# An antibody Fv against a Pseudomonas DksA C4-type domain protein

We begin with an antibody Fv that sits with both chains against its target, a DksA C4-type domain-containing protein from Pseudomonas.

Our starting design: VH: QVQLVQSGGEVKKPGASVKVSCKASGYDFGNLNISWVRQAPGQGLEWMGWILEHGGTAKYAQKVQGRVSMTIDTHTSTANMELRSLRSDDTAVYYCAKPPPSSPYDPDRTRMDVWGQGTTVTVSS VL: DVVMTQSPLSLPVTLGQPASISCRSSQSRVNKKGNSYLSWFQQRPGQSPRRLIYKASNRDSGVPDRFSGSGSGTDFTLKISRVEAEDVGVYYCMQVLNSTLTFGGGTKVEIK

Our target: MLTREQLEQLGEHLRGTCKQIGAAVEELELGNDVDETRLEADLLDVDTELCVHCGWWHEVSELQYSEQEGGGLCEQCCDELGVEFE

Computed backbone of the complex, before any changes:
């Protein structure tokens, strides 16, 4: 759907924010009718992942997968949930 | 800022189900995470579980595991908690609450937590 | 399961005098930075709960500075330096461990 360059642009725009994918796609004029779930998976390829607890976008290496929470968690959210961050 | 408005009180018979809704407004940062807490008459606060908006993941307190379901409808920003197979000791005020977001990009965490107004559920024969 | 024990269960106080509420956890994990994820909540009569203190000692926005929290590990204290009439209510501690929230049994503060 998005080109590699567009995906990198989207990732850079999201990291360090809590923007929704749809809002970011619209702001960057990247098209309509995007599959946000597909884009979320694709963003992993450009080092961009959402912390499922705080809702902020991070570099993938900043997050730790939590089966209990169903996704990646940043260190600060692990601390607040009483979960050890390795 | 974020406000949580809950559905109205209900009277139910034992064995029935109840669904309490919690609508968030003023939502402006991060993920909508909803905790559900109940309080029986004259008793303390009891955590029931929580649900994350993103991914739809929920965790339930052991006491209600198997009888409770929590969901969030992202289109309407509404969390729902359904409690099935009601018993008289489920009579309580049910609260939804949203903790402040945690973020390494926002070191000033001065935003207050938000609680709904409470929904009274009465279970009687 | 974590058990949170508060004392006293009932605390009658004279206006303008200090009050102290204790909370003990059966389990605690202090994170690598030394923080304890222990919160204090106030519930005034007929109202929803409100958080006063987070991370054991940090006051939420809008909370008067007469409220203070202290402690680490398993033993925590909420203090009110000078009790006012609006401080009547029930106070709860709460701990998060492994994404599970556990409330203490509550301490009822009332004016004698």

Residues are numbered sequentially along each chain. The heavy-chain loops cover the target from Leu50 to His58, the light-chain loops meet it from Asp79 to Phe85, and both reach target Gln68 and Glu69. Every structure and binding verdict here comes from prediction, and none has been measured. Each variant is built on, and compared with, the best design so far, which we call the baseline.

## Heavy-chain Lys59→Arg

This mutation leaves predicted binding essentially unchanged. The lysine rests against target Gln68, while arginine only grazes Gln68 and Glu69. Both are long and positively charged, which may explain the tolerance. We keep the lysine.

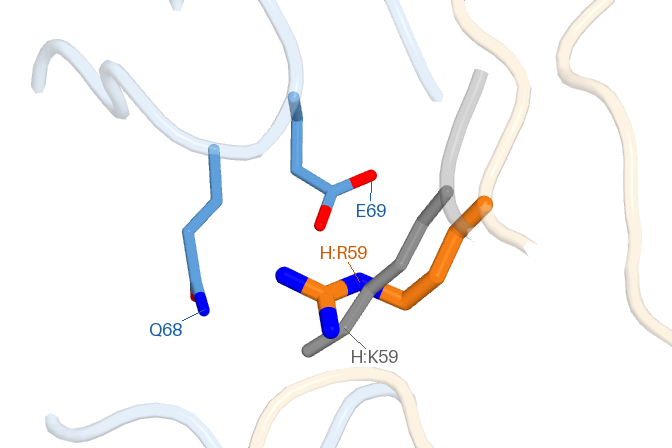
Heavy-chain Lys59→Arg beside target Gln68 and Glu69, with the old side chain gray, the new one orange and target residues blue. Each close-up shows one of several predicted models, with close polar atoms joined by dashes; the text counts only contacts that most of the models share.

## Heavy-chain Gly30→Ser / light-chain Val96→Thr

Predicted binding deteriorates after these mutations. Heavy-chain Gly30 skims target Cys18, Cys54 and Gly55, and light-chain Val96 lies against target Leu81. Polar threonine may suit that leucine less well, but the variant cannot be placed reliably, so its contacts are unknown. The baseline stands.

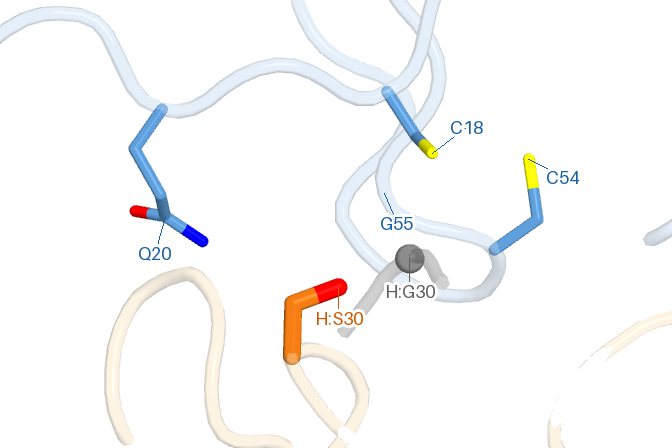
Heavy-chain Gly30→Ser, overlaid on the earlier pose, near target Cys18, Gln20, Cys54 and Gly55.

## Heavy-chain Pro99→Lys

This change helps binding in the model. The proline, in CDR-H3, has no stable contact with the target, whereas lysine forms a salt bridge with target Glu80. Pairing a positive charge with this acidic helix plausibly accounts for the gain, even though heavy-chain Tyr105 leaves target Gly16. This becomes our baseline.

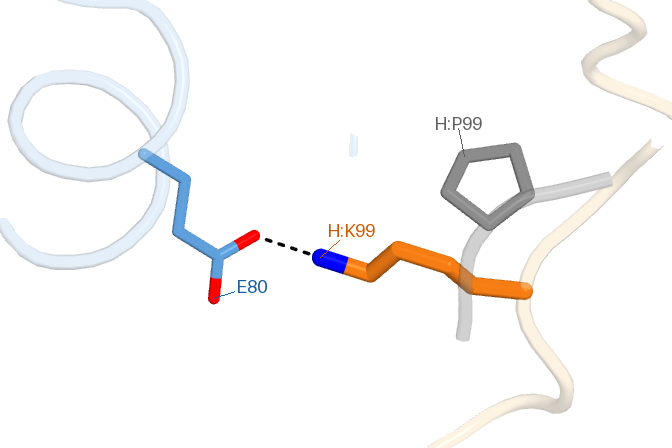
Heavy-chain Pro99→Lys with target Glu80.

## Heavy-chain Lys59→Ser / Arg109→Asn

Were the binder to take on this pair, we would expect weaker binding. In the baseline, heavy-chain Lys59 hydrogen-bonds to target Gln68, and heavy-chain Arg109 hydrogen-bonds to target Gln76 and forms a salt bridge with Glu80. The shorter, neutral replacements keep none of this, and new packing elsewhere apparently cannot compensate. We cannot divide the blame, and we take neither.

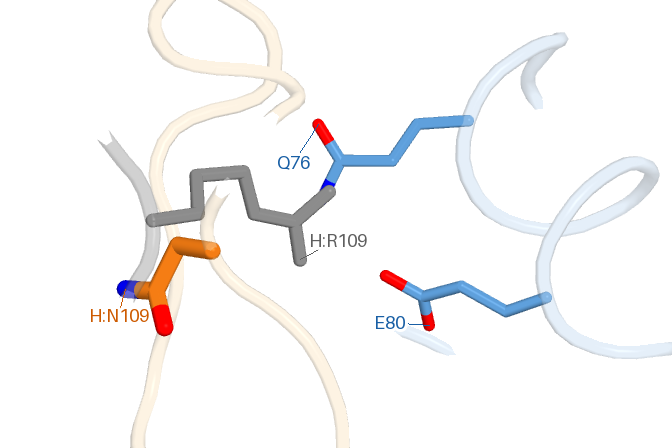
Heavy-chain Arg109→Asn with target Gln76 and Glu80.

## Heavy-chain Asp108→Glu

The modelled grip of this variant loosens. Neither acid holds on to the target, but next door, heavy-chain Arg109 loses its packing against target Gln76 and its salt bridge with Glu80. Light-chain Asn31 also loses packing with target Asp79. Perhaps one extra methylene unsettles CDR-H3. Aspartate stays.

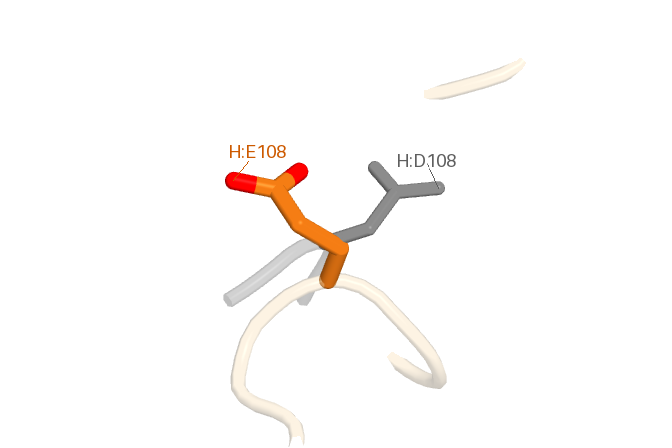
Heavy-chain Asp108→Glu, with no target residue near enough to draw.

## Heavy-chain Ser103→Tyr

This mutation weakens predicted binding. The serine nestles against target Trp56. Tyrosine lies against target His58 instead, and heavy-chain Pro104 loses its own contact with that histidine. The large ring seems to displace its neighbor, so we keep serine.

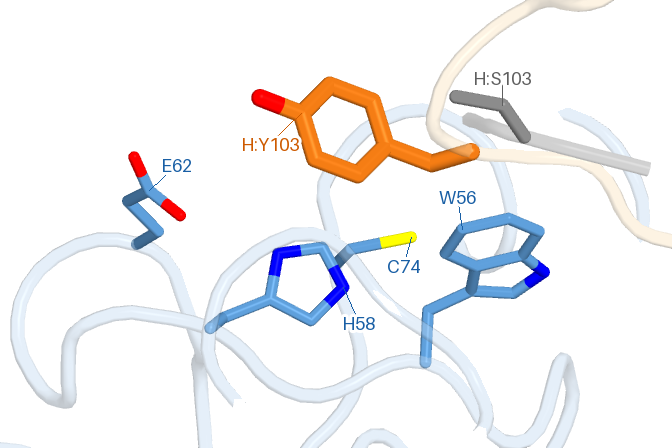
Heavy-chain Ser103→Tyr among target Trp56, His58, Glu62 and Cys74.

## Heavy-chain Ala58→Thr / Asp113→Glu

Computed binding improves after these mutations. In CDR-H2, threonine brushes target Gln68, where alanine had no lasting contact. Heavy-chain position 113 makes no consistent contact either way. So little new contact hardly explains the gain, and both mutations go forward together.

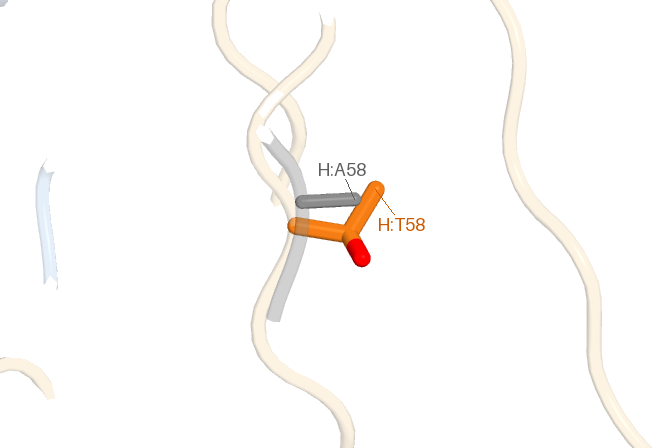
Heavy-chain Ala58→Thr, with no target residue close enough to show.

## Heavy-chain Thr57→Asp / light-chain Arg29→Tyr

This change badly hurts predicted binding. Heavy-chain Thr57 sits against target Glu69 and hydrogen-bonds to its backbone, while aspartate only skims Glu69 and Gly70. Heavy-chain Lys59 also loses packing with target Gln68. Light-chain position 29 touches target Gly82 as either residue.

Both mutations make the binder more negative near acidic target residues, a plausible cost, though we cannot separate them. We discard the pair.

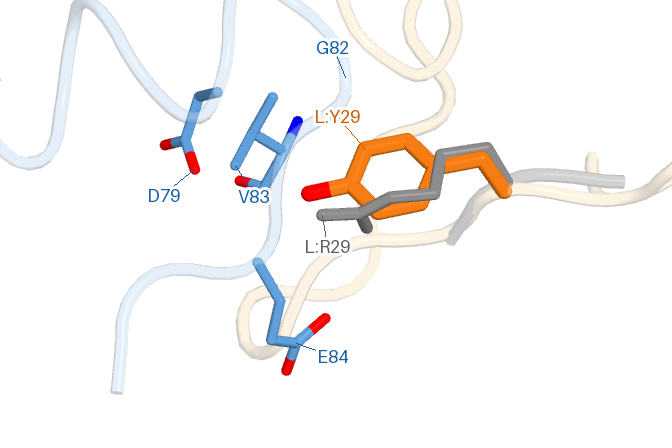
Light-chain Arg29→Tyr near target Asp79, Gly82, Val83 and Glu84.

## Light-chain Tyr37→Leu / Asn98→Tyr

Were we to adopt these, the predicted result would be a drop in binding. Light-chain Tyr37 hydrogen-bonds to target Asp79, and leucine keeps the packing without the bond. Light-chain Asn98 makes backbone-to-backbone hydrogen bonds with target Leu81 and Gly82, which give way to glancing contacts with tyrosine. Gains elsewhere, including a salt bridge from light-chain Lys55 to target Asp79, seem insufficient. The baseline holds.

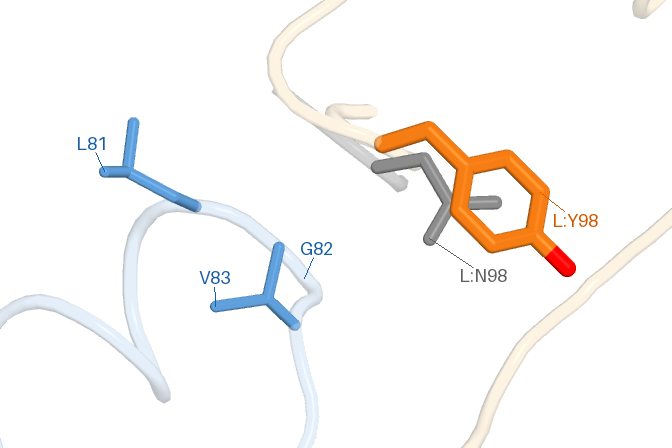
Light-chain Asn98→Tyr with target Leu81, Gly82 and Val83.

## Heavy-chain Ser103→Ala / light-chain Arg29→Ile

This variant's computed grip slackens. Alanine preserves the heavy-chain contact with target Trp56, but isoleucine gives up the light-chain contact with target Gly82, along with a positive charge. That makes the arginine's loss a reasonable suspect, although it is not tested alone. Neither mutation is kept.

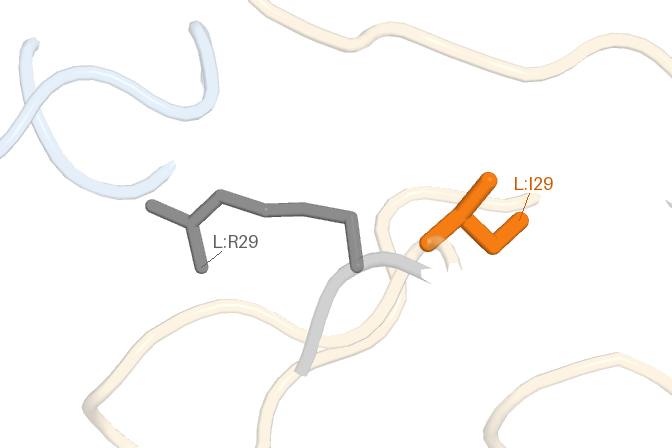
Light-chain Arg29→Ile, with the old binder overlaid on the new pose and no target residue near enough to draw.

## Heavy-chain Tyr105→Val / light-chain Asn98→Tyr

This pair greatly weakens predicted binding. Heavy-chain Tyr105 lies against target Gly16, Trp56 and His58 and hydrogen-bonds to Glu62, and the smaller valine retains none of that. Light-chain Tyr98 again lacks the backbone bonds to target Leu81 and Gly82. Damage to two separate patches may explain the size of the fall. We stay with the baseline.

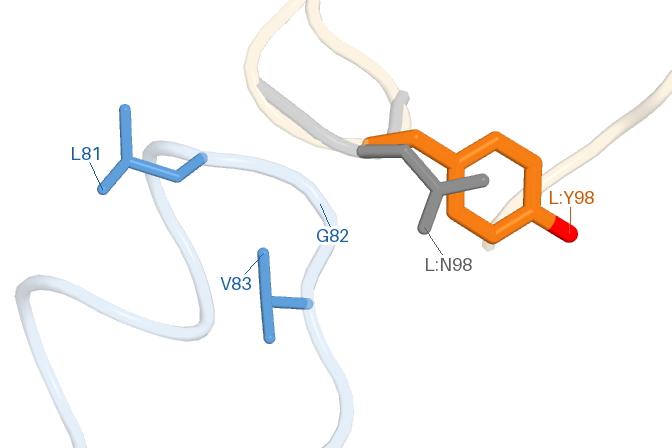
Light-chain Asn98→Tyr beside target Leu81, Gly82 and Val83.

## Heavy-chain Ser103→Asp / Pro104→Ser

Modelled binding deteriorates after these mutations. The original residues rest on target Trp56 and His58, respectively. Now aspartate has no stable contact, and the new serine only grazes Trp56. A charge may be unwelcome against that aromatic surface, or the loop may need proline's stiffness. We keep the originals.

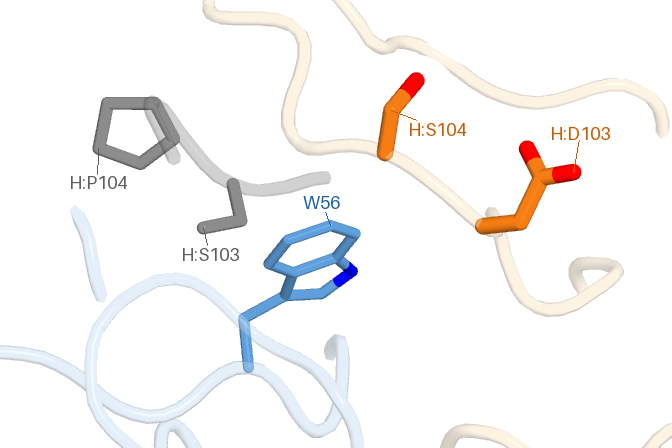
Heavy-chain Ser103→Asp / Pro104→Ser near target Trp56, with the old binder overlaid on the new pose.

## Heavy-chain Thr58→Ala / Lys99→Pro

This double reversal hurts predicted binding severely. Alanine gives up threonine's faint contact with target Gln68. Notice, though, that in this baseline's model heavy-chain Lys99 shows no persistent contact, and neither does the proline replacing it. The result agrees with lysine's earlier benefit, but these contacts do not explain it. Threonine and lysine remain.

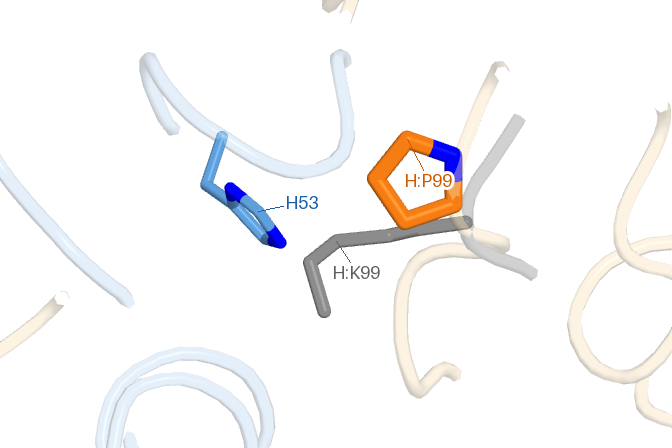
Heavy-chain Lys99→Pro near target His53.

## Heavy-chain Phe29→Tyr / light-chain Leu101→Met

Were the binder to take on these two, we would expect better binding. Heavy-chain Phe29 just brushes target Cys18, and tyrosine makes no regular contact. Neither residue at light-chain position 101 makes one either. Light-chain Leu97 does newly settle against target Gly82, so the benefit may be indirect. Both mutations enter the baseline.

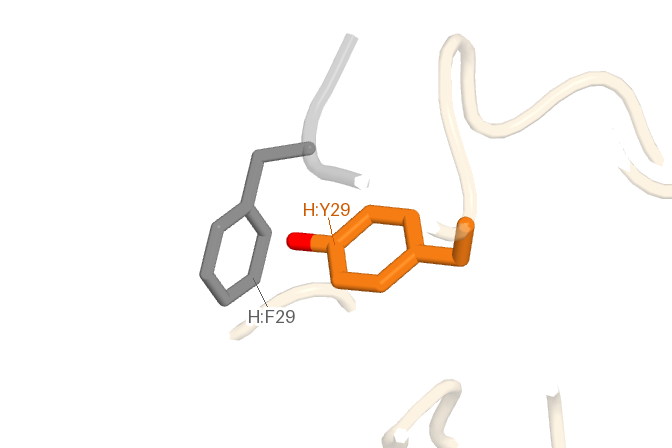
Heavy-chain Phe29→Tyr, with the old binder overlaid on the new pose and no target residue close enough to show.

## Heavy-chain Leu52→Ile / Asp108→Glu

The predicted grip of this variant loosens sharply. Heavy-chain Leu52 leans on target Glu69, while isoleucine, branching closer to the backbone, meets target Val52 instead. Heavy-chain Trp50 loses target Gln68, and light-chain Arg29 loses its hydrogen bond to the backbone of target Asp79. Heavy-chain position 108 still makes no stable contact, but glutamate there was already costly alone, so we cannot simply blame isoleucine. We take neither.

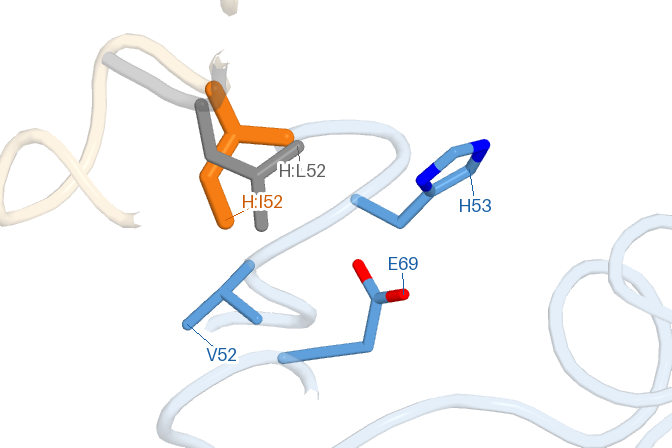
Heavy-chain Leu52→Ile with target Val52, His53 and Glu69.

## The resulting design and what the target wants

Our best design overall: VH: QVQLVQSGGEVKKPGASVKVSCKASGYDYGNLNISWVRQAPGQGLEWMGWILEHGGTTKYAQKVQGRVSMTIDTHTSTANMELRSLRSDDTAVYYCAKKPPSSPYDPDRTRMEVWGQGTTVTVSS VL: DVVMTQSPLSLPVTLGQPASISCRSSQSRVNKKGNSYLSWFQQRPGQSPRRLIYKASNRDSGVPDRFSGSGSGTDFTLKISRVEAEDVGVYYCMQVLNSTMTFGGGTKVEIK

It carries heavy-chain Phe29→Tyr / Ala58→Thr / Pro99→Lys / Asp113→Glu and light-chain Leu101→Met. It is predicted to bind far better than the starting design, with moderate confidence in the modelled interface.

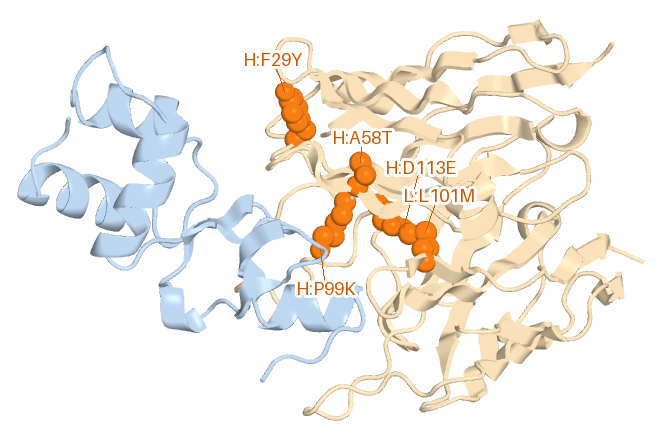
The whole final complex, with the target pale blue, the binder pale orange and the mutated side chains as orange spheres.

So what do the predictions favor? First, positive charge facing the target's acidic helix. Heavy-chain Lys99 pairs with target Glu80 in the final model and is the only gain traced to a single mutation. Nearby, light-chain Arg29 and Asn31 hydrogen-bond to target Asp79, with light-chain Tyr37 packed alongside.

Second, they favor a close backbone fit of light-chain Asn98 and Ser99 along target Leu81 and Gly82, supported by nonpolar light-chain Val96 and Leu97.

Third, they favor packing combined with hydrogen bonds at target Gln68 and Glu69. Heavy-chain Trp50 and Leu52 supply the packing, and heavy-chain Thr57 and Lys59 the bonds, with arginine tolerated at 59. Heavy-chain Asn33 and His54 hold the patch around target Val52, though neither was varied. Against target Trp56 and His58, the preference is for compact heavy-chain Ser103 and Pro104.

The predictions disfavor tyrosine at heavy-chain 103 and glutamate at heavy-chain 108. Less certainly, because the evidence comes from paired mutations, they argue against new acids at heavy-chain 57 or 103, tyrosine at light-chain 98, and removing light-chain Arg29. The same caution covers trimming heavy-chain Tyr105 or Arg109, even though neither is among the final model's contacts.